# Reading an antibody interface through its mutants

The target is an Asp23/Gls24 family envelope stress response protein from Actinomycetota, possibly a single domain of it.

Target sequence: MSEQIEIDGTTLSPAVLEKIVSVAATGIDGVSALGGAGIAGLVQKAGRHEIDVALDESGGIVVTIHIQVTYGRPIRDIAADVRCAVSDAITGQVGRPVSAVDIFVDAISFDE

Starting antibody Fv: VH: QVQLVQSGAELKKPGSSVKVSCKASGYTFTNYAYNWVKQAPGQGLEWIGRINAYSGTTHYNQDFKDKATLTVDKSTNTAYMELSSLRSEDTAVYYCAREEDFGLDDWGQGTLVTVSS VL: DIQMTQSPSTLSASVGDRVTITCKASENIYVLVSWYQQKPGKAPKLLIYGADTLQTGVPSRFSGSGSGTDFTLTISSLQPDDFATYYCGQRNGLSATFGQGTKVEVK

This is the structural model for those sequences.
Amino acid sequence: MSEQIEIDGTTLSPAVLEKIVSVAATGIDGVSALGGAGIAGLVQKAGRHEIDVALDESGGIVVTIHIQVTYGRPIRDIAADVRCAVSDAITGQVGRPVSAVDIFVDAISFDE
Amino acid sequence: QVQLVQSGAELKKPGSSVKVSCKASGYTFTNYAYNWVKQAPGQGLEWIGRINAYSGTTHYNQDFKDKATLTVDKSTNTAYMELSSLRSEDTAVYYCAREEDFGLDDWGQGTLVTVSS
Amino acid sequence: DIQMTQSPSTLSASVGDRVTITCKASENIYVLVSWYQQKPGKAPKLLIYGADTLQTGVPSRFSGSGSGTDFTLTISSLQPDDFATYYCGQRNGLSATFGQGTKVEVK
């Protein structure tokens, strides 16, 4: 995977884009963490493969994100909100279209 | 070594124009956008605009869209800013700066433009 | 247009002090804030980008934090070289804006 994304004469590291995605996703009601907790509450190492940002062949941005959700709200509603928030954040701040936001729900949290 | 070297100081009369150059070296010129920033004497930083060195696409601060014109010359790795219809309030140091990761990571040394009767 | 408001405008401090400068954006800019240091007669120097990423060659006593609208630059232990004016800046898809600056001066 390329460590840099070139956008109209601006070279972007994936790290900045990943931070934007992280802020957008974790701001959604029902998202408790990025990534997943292992069995018995073990926490996966943060920041590693929890968010992947790439360009497709048309130059659109493709986001893959792993989230942990709090029990309560329907998961599909949480995912829809995350998808909109991530897409809006990238489009507004980077000015490049978002082709996909692929969301994986890795864990459900029952303790508030 | 990454460098941006600007043209020298200018003394201009009101109503004239000036073109400030900003020559890049040490990296691939067309991979970056170049921003221009005004700093009037004793004042803070004011963004003028940016230009994409590959496409030539520009974005301007509304306050400067009738004052400044940004261009690039890919063959000489140089960004330019032209200020028109100079007035005394245009007296300032003008910086060019390279943009990476939404930060201005390399700055020219500045060009003093003085406008006096 | 996004407004960037820094506080304080002027800060008196001694070597060894912990210095905190804040910057508030008029709308959500996620993490797209940068911090710059400028000394008299010199060009600004990038210290931090992406809210919290230290630029290469910048001492580790500098750190940044925040997201959304509220951002902070911290100097953990002020050194003589750190007396300067500091600016926050943001850049989104169309524009860039700087805060008005914070002068850090000798107490």
């Amino acid at each position: 995977m390329s460590e840099q994304i070139e956008i109209d004469g601006t070279t972007l590291s994936p790290a900045v884009l990943e931070k934007i995605v992280s802020v957008a996703a974790t701001g959604i009601d029902g998202v408790s963490a990025l990534g997943g907790a292992g069995i018995a509450g073990l926490v996966q190492k943060a920041g590693r493969h929890e968010i992947d940002v790439a360009l497709d062949e048309s130059g659109g941005i493709v986001v893959t994100i792993h989230i942990q959700v709090t029990y309560g709200r329907p998961i599909r509603d949480i995912a829809a909100d995350v998808r909109c928030a991530v897409s809006d954040a990238i489009t507004g701040q980077v000015g490049r279209p978002v082709s996909a936001v692929d969301i994986f729900v890795d864990a459900i949290s029952f303790d508030e | 070594q990454v460098q941006l070297v600007q043209s020298g100081a200018e003394l201009k009369k009101p109503g004239s124009s000036v073109k400030v150059s900003c020559k890049a070296s040490g990296y691939t010129f067309t991979n970056y956008a170049y921003n221009w920033v005004k700093q009037a004497p004793g004042q803070g930083l004011e963004w003028i605009g940016r230009i994409n060195a590959y496409s030539g696409t520009t974005h301007y601060n509304q306050d400067f869209k009738d004052k400044a014109t940004l261009t690039v010359d890919k063959s000489t790795n140089t960004a330019y800013m032209e200020l028109s219809s100079l007035r005394s309030e245009d007296t300032a140091v003008y910086y060019c700066a390279r943009e990476e990761d939404f930060g201005l990571d390399d700055w020219g040394q500045g060009t003093l433009v003085t406008v006096s009767s | 247009d996004i407004q960037m408001t820094q506080s304080p405008s002027t800060l008196s401090a001694s070597v060894g002090d912990r210095v905190t400068i804040t910057c508030k954006a008029s709308e959500n800019i996620y993490v797209l804030v940068s911090w710059y240091q400028q000394k008299p007669g010199k060009a600004p120097k990038l210290l931090i980008y992406g809210a919290d990423t230290l630029q290469t060659g910048v001492p580790s006593r500098f750190s940044g934090s925040g997201s959304g609208t509220d951002f902070t630059l911290t100097i953990s232990s002020l050194q003589p070289d750190d007396f300067a004016t500091y600016y926050c800046g943001q850049r989104n898809g169309l524009s860039a804006t700087f805060g008005q600056g914070t002068k850090v001066e000798v107490k």

Every structure and ranking here is a prediction from a modelled interface, not a measurement. Numbering is sequential along each chain: H: marks the heavy chain, L: the light chain, and unprefixed positions belong to the target.

The starting heavy chain hydrogen-bonds along the loop and strand from Asp8 to Ser13, while H:Phe102 rests against Leu12, Val16 and Val94. The light chain covers two helices. L:Tyr30 spans Ile20, Val23, Ala24, Ala89 and Gln93, and CDR-L2 gathers around Lys19. Each mutant is compared with the best design so far, called the parent sequence.

## 1. L:32 and L:92

What happens with lysine in place of L:Leu32 and glycine in place of L:Asn92? The mutant ranks far lower, and no reliable complex emerges. The leucine packs against Ile20 and Gln93, whereas the asparagine only grazes Gly92 and Gln93. Burying a charge beside Ile20 is a plausible cost, though the glycine may also loosen CDR-L3.

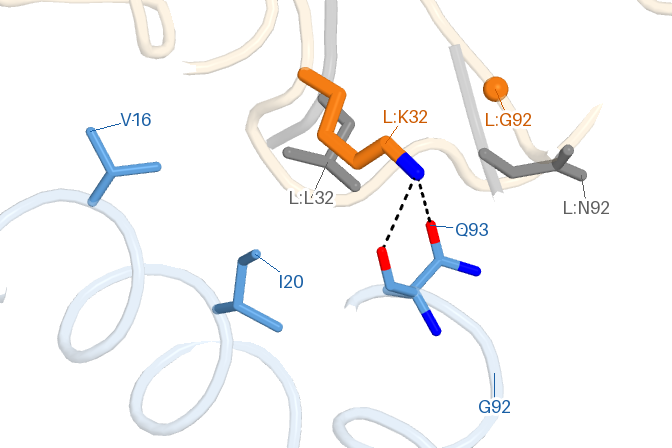
Lysine at L:32 and glycine at L:92 near Ile20, Gly92 and Gln93, with old side chains gray, new ones orange and target residues blue. Throughout, dashed lines are the polar contacts of just the one model drawn; a bond that most other predictions lack is treated as absent in the text.

## 2. H:32, L:50 and L:53

How about serine in place of H:Tyr32, arginine in place of L:Gly50 and isoleucine in place of L:Thr53? This ranks far lower, with no trustworthy pose. In the parent sequence, H:Tyr32 bonds backbone to backbone with Gly9, and both light-chain residues hydrogen-bond to Lys19. Arginine could crowd and repel that lysine, and isoleucine has no hydroxyl to offer it, but no single change can be blamed.

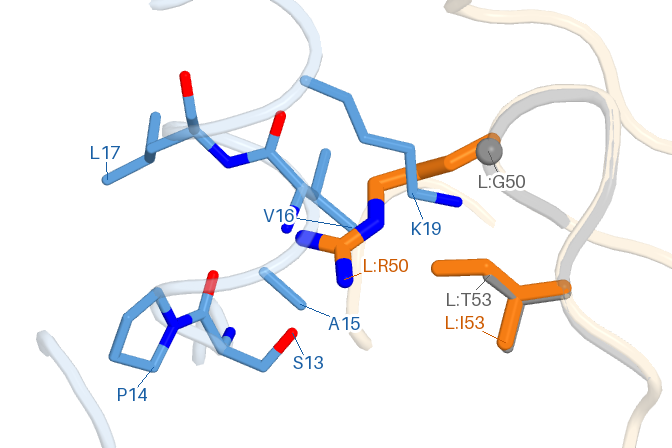
Arginine at L:50 and isoleucine at L:53, laid onto the parent's pose near Val16 and Lys19.

## 3. L:52

What does asparagine in place of L:Asp52 do? It ranks lower. The salt bridge to Lys19 becomes a neutral hydrogen bond, while elsewhere H:Arg50 pairs with Asp8 and H:Phe102 reaches Thr10. The charge seems to help in this setting, although the heavy-chain shifts complicate that reading.

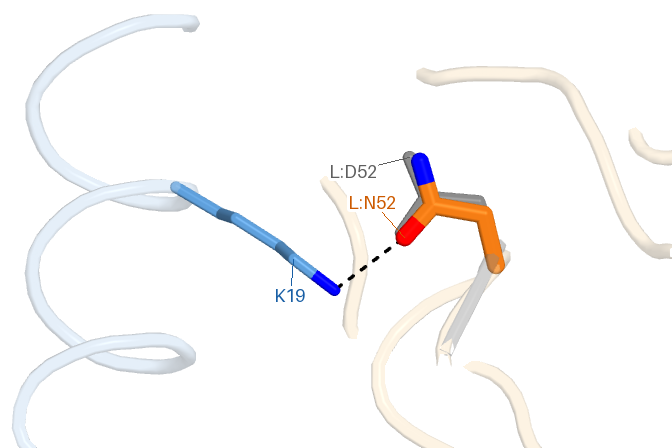
Asparagine at L:52 beside Lys19.

## 4. L:28, L:30 and L:32

Where do we land with phenylalanine in place of L:Asn28, tryptophan in place of L:Tyr30 and valine in place of L:Leu32? Far lower in the ranking, and without a dependable binding geometry. The asparagine hardly meets Gln93, but the tyrosine and leucine both cover Ile20 and Gln93. Bulkier rings and a shorter aliphatic side chain may together spoil the fit across the helices.

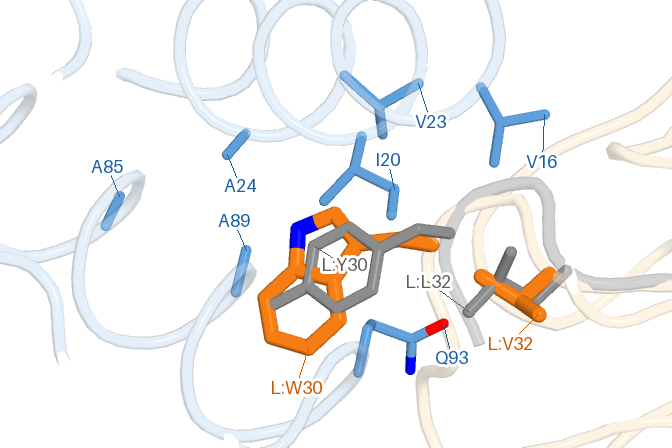
Tryptophan at L:30 and valine at L:32 near Ile20, Val23, Ala89 and Gln93.

## 5. H:31

What follows from aspartate in place of H:Asn31? The mutant ranks higher and becomes the parent sequence. The position gives up its backbone hydrogen bond to Thr11 and merely brushes Gly9. However, H:Ala33 now packs on Gly9, H:Arg50 forms a salt bridge with Asp8, and H:Asn52 hydrogen-bonds to Asp8. The benefit seems indirect, perhaps a reseating of the heavy chain on this loop.

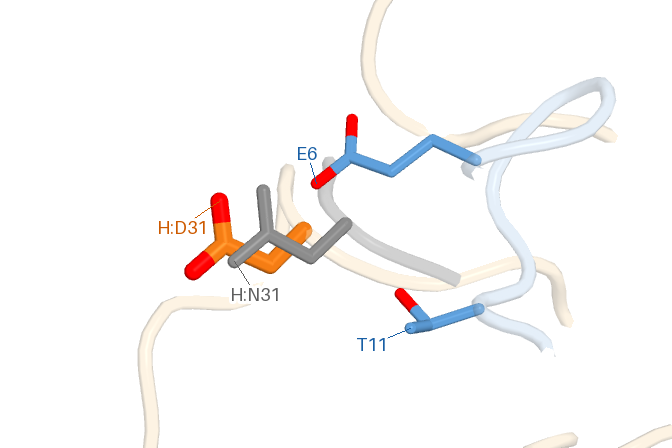
Aspartate at H:31 with Glu6 and Thr11.

## 6. H:33 and L:31

What do you expect from serine in place of H:Ala33 and phenylalanine in place of L:Val31? The pair ranks far lower, and its placement on the target is uncertain. The alanine lies against Gly9 and bonds to its backbone, while the valine packs on Lys19. A large ring may not fit against that helix, or a hydroxyl may disturb the close approach to Gly9.

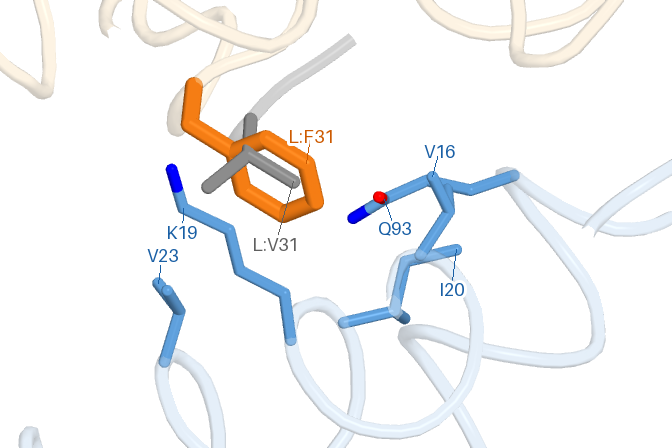
Phenylalanine at L:31 near Lys19, Ile20 and Val23.

## 7. H:31, H:100 and L:49

How does the design take glutamine in place of H:Asp31, tyrosine in place of H:Glu100 and glutamate in place of L:Tyr49? It ranks far lower, despite new contacts. Glutamine makes backbone hydrogen bonds with Thr10 and Thr11, and the new tyrosine, replacing a marginal contact, engages Gln4 and Thr11.

Against that, L:49 stops packing on Val16, and the recent gains from H:Arg50 and H:Asn52 at Asp8 disappear. Trading an aromatic cover on valine for a carboxylate may be costly, but that change is not isolated.

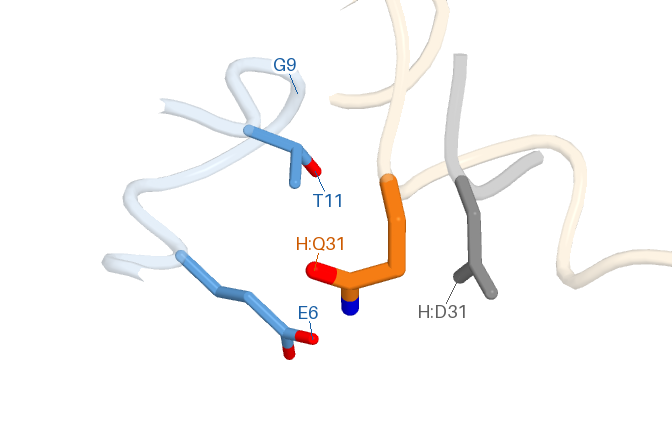
Glutamine at H:31 near Glu6, Gly9 and Thr11.

## 8. L:29

What of glutamine in place of L:Ile29? This single change ranks far lower. Both residues only skim Gln93, so the contacts do not explain it. This position commonly points inward and supports CDR-L1, and a polar side chain may undermine that support.

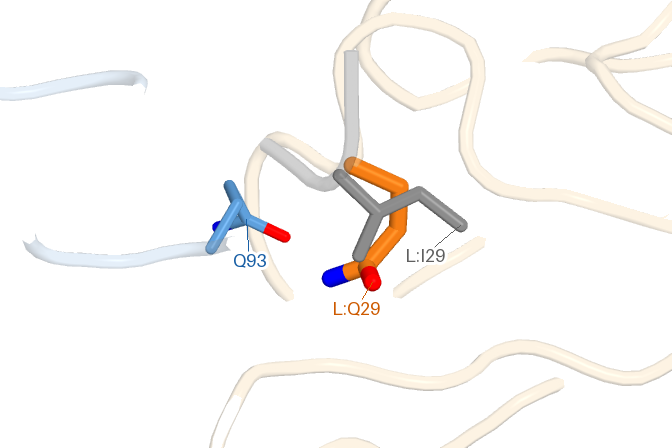
Glutamine at L:29 near Gln93.

## 9. H:33, L:53 and L:93

What comes of proline in place of H:Ala33, serine in place of L:Thr53 and glutamate in place of L:Gly93? The mutant ranks higher, and all three changes are carried forward. Proline trades the Gly9 contacts for packing on Thr10, and serine keeps the hydrogen bond to Lys19. Glutamate retains the backbone bond to Gln93, adds another to Gly92, and packs on Val94 and Gly95.

H:Asp31 also bonds to Thr10 and Thr11, though the salt bridge to Asp8 is lost. Fuller coverage of the helix end could help, but the credit belongs to the set.

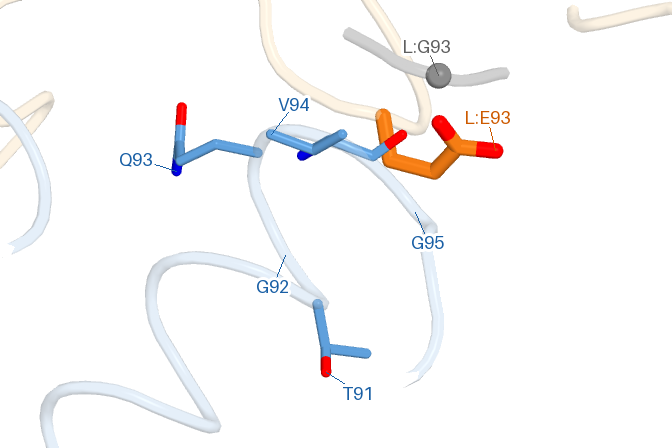
Glutamate at L:93 beside Gly92, Gln93, Val94 and Gly95.

## 10. H:32, H:54 and L:30

What happens with aspartate in place of H:Tyr32, leucine in place of H:Tyr54 and arginine in place of L:Tyr30? The combination ranks far lower. Aspartate swaps packing on Thr11 for hydrogen bonds, and leucine keeps the contacts with Asp8 and Gly9. Arginine still reaches Val23, Ala89 and Gln93 but leaves Ile20 and Ala24, and L:Glu93 loses its backbone bond to Gln93. A charge over this largely nonpolar patch may be unwelcome, as may another acid near the target's acidic strand and loop.

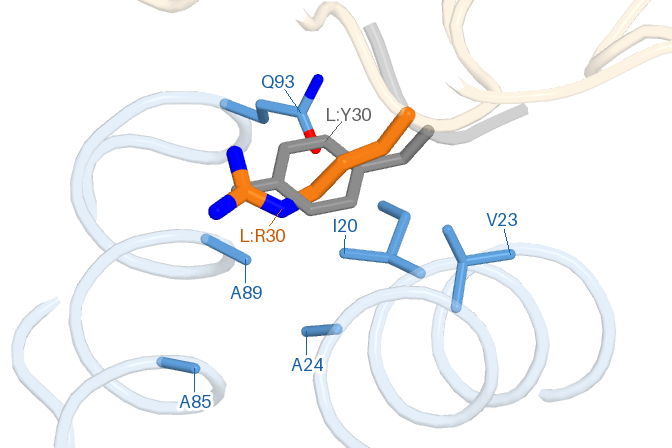
Arginine at L:30 among Ile20, Val23, Ala24, Ala89 and Gln93.

## 11. L:30

And threonine in place of L:Tyr30, on its own? It ranks about level, so the tyrosine stays. Threonine gives up Ala24 and Ala89 but packs on Ile20, Val23 and Gln93, also hydrogen-bonding to the last. L:Val31 moves onto Ile20 and L:Ser67 onto Val23. Apparently a small neutral residue can serve here with help from its neighbours.

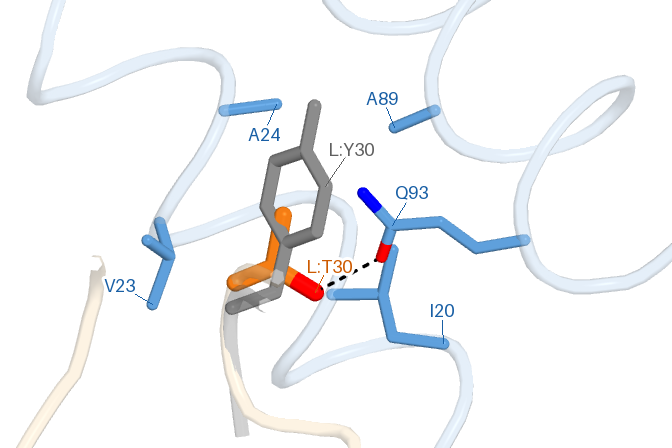
Threonine at L:30 near Ile20, Val23 and Gln93.

## 12. L:29 and L:93

What do valine in place of L:Ile29 and tyrosine in place of L:Glu93 bring? A higher rank, and both enter the parent sequence. Valine faintly touches Gln93 and, unlike the earlier glutamine, keeps its position hydrophobic. Tyrosine packs along Gly92, Gln93, Val94 and Gly95 and keeps the backbone bond to Gln93. The bond to Gly92 goes, as does one from L:Arg91 to Gln93. A flat ring plausibly suits this glycine-rich helix end, though valine may contribute too.

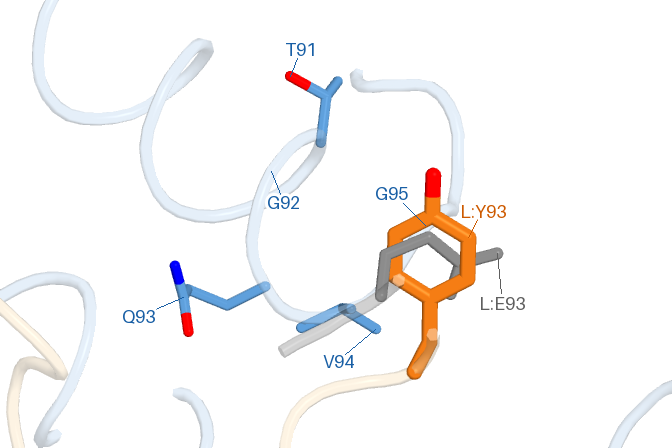
Tyrosine at L:93 beside Gly92, Gln93, Val94 and Gly95.

## 13. H:54 and H:102

How do tryptophan in place of H:Tyr54 and valine in place of H:Phe102 fare? Together they rank lower. Tryptophan fails to keep the contacts with Asp8 and Gly9, and valine holds Val16 but no longer reaches Leu12 or Val94. H:Asp31 and H:Tyr32 also let go of Thr11. An underfilled hydrophobic patch is a likely contributor.

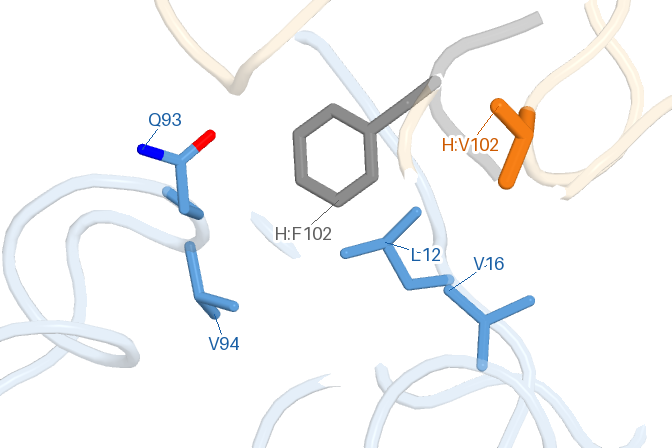
Valine at H:102 with Leu12, Val16 and Val94.

## 14. H:55 and L:52

What about lysine in place of H:Ser55 with asparagine in place of L:Asp52? The rank hardly moves, and neither is kept. Neither residue at H:55 engages the target steadily, and Lys19 again trades its salt bridge for a hydrogen bond. CDR-H1 loses contacts with Thr11 while H:Asn52 gains some with Asp8, which may even things out.

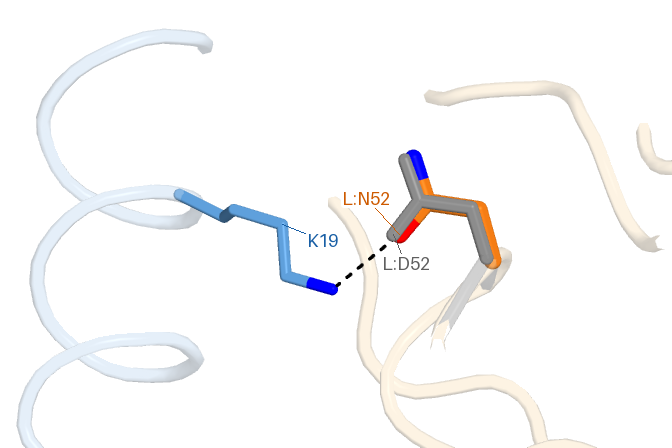
Asparagine at L:52 next to Lys19.

## 15. H:33 and H:102

What results from histidine in place of both H:Pro33 and H:Phe102? This mutant ranks far lower. At H:33, histidine still packs on Thr10, but at H:102 it keeps only Leu12, abandoning Val16 and Val94. Neighbouring contacts with Gly9 and Thr11 also go. As with valine, incomplete coverage of the hydrophobic patch may matter, here worsened by polarity, though neither substitution is tested alone.

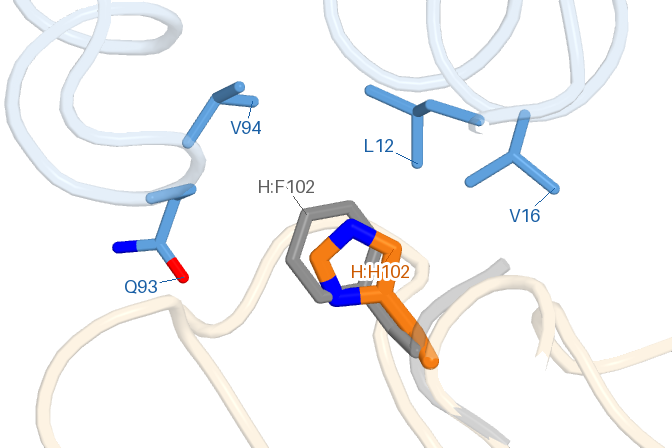
Histidine at H:102 with Leu12, Val16 and Val94.

## 16. H:54 and H:55

Where do glycine in place of H:Tyr54 and lysine in place of H:Ser55 leave us? At about the same rank, with the parent sequence retained. Neither new residue holds the target, so the ring's packing on Asp8 and Gly9 is gone, and CDR-H1 slips from Thr11. Meanwhile H:Arg50 pairs with Asp8, H:Pro33 packs on Gly9 and H:Glu99 bonds to Thr10. The ring seems dispensable, which points more toward H:102 as the trouble in mutant 13.

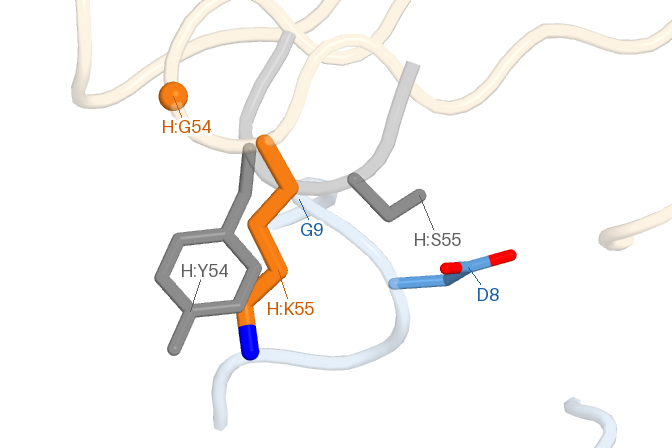
Glycine at H:54 and lysine at H:55 near Asp8 and Gly9.

## 17. H:54, H:55 and L:52

What if we combine glycine in place of H:Tyr54, lysine in place of H:Ser55 and asparagine in place of L:Asp52? The mutant ranks alongside the parent sequence and does not replace it. H:54 and H:55 again sit idle, CDR-H1 releases Thr11, and Lys19 receives a neutral hydrogen bond. New packing from H:Phe102 on Thr10 and L:Val31 on Ile20 may compensate.

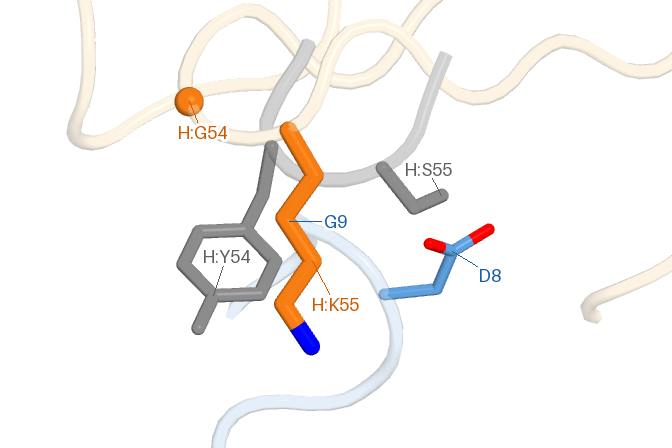
Glycine at H:54 and lysine at H:55 in the triple mutant, with Asp8 and Gly9.

## 18. L:52

What does asparagine in place of L:Asp52 do alone in the present parent sequence? The ranking is essentially unchanged, and aspartate stays. The salt bridge to Lys19 becomes a hydrogen bond, and H:Asp101 loses its backbone bond to Thr11. The same change ranks lower in mutant 3, so the charge's value appears to depend on the rest of the interface.

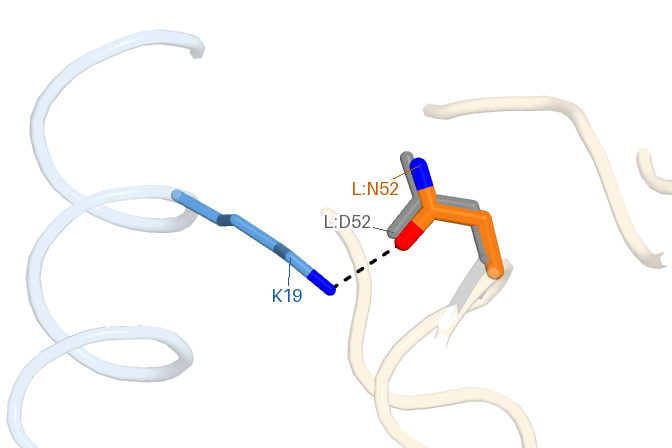
Asparagine alone at L:52, with Lys19.

## What the target wants

The best design is mutant 12, carrying H:Asp31, H:Pro33, L:Val29, L:Ser53 and L:Tyr93. It ranks far higher than the start, and its interface is predicted with confidence.

Final sequence: VH: QVQLVQSGAELKKPGSSVKVSCKASGYTFTDYPYNWVKQAPGQGLEWIGRINAYSGTTHYNQDFKDKATLTVDKSTNTAYMELSSLRSEDTAVYYCAREEDFGLDDWGQGTLVTVSS VL: DIQMTQSPSTLSASVGDRVTITCKASENVYVLVSWYQQKPGKAPKLLIYGADSLQTGVPSRFSGSGSGTDFTLTISSLQPDDFATYYCGQRNYLSATFGQGTKVEVK

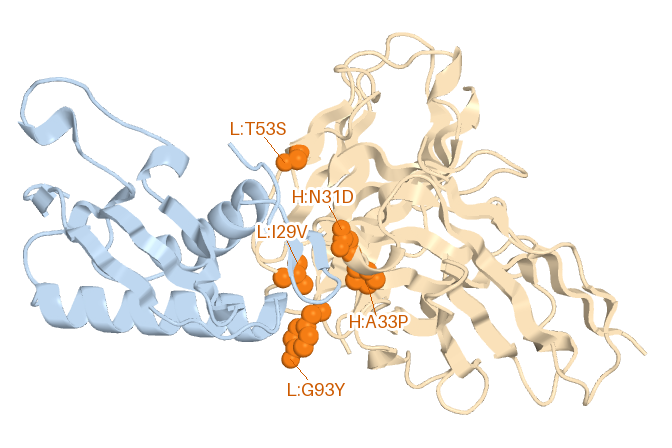
The final complex, with the target pale blue, the binder pale orange and side chains that differ from the start as orange spheres.

The predictions favor a large hydrophobic side chain at H:102 across Leu12, Val16 and Val94, and an aromatic ring at L:93 along Gly92 to Gly95. They keep leucine at L:32 against Ile20 and tyrosine at L:49 against Val16. Several of these preferences rest on grouped changes. L:30 accepts tyrosine or threonine, and L:29 seems to need an aliphatic residue.

On the polar side, H:Asp101 anchors Thr11 to Ser13, although it is never varied. Aspartate is favored over asparagine at H:31, despite ending up near the like-charged Glu6, and H:Pro33 rests on Thr10. Lys19 is served by the backbone of L:Gly50, a hydroxyl at L:53 and aspartate at L:52, where asparagine suffices in the later designs. H:54 and H:55 have some latitude.

The predictions argue against glutamine at L:29 and, more tentatively, against charges over the nonpolar helix faces, extra bulk at L:31 or L:50, and a smaller or more polar residue at H:102.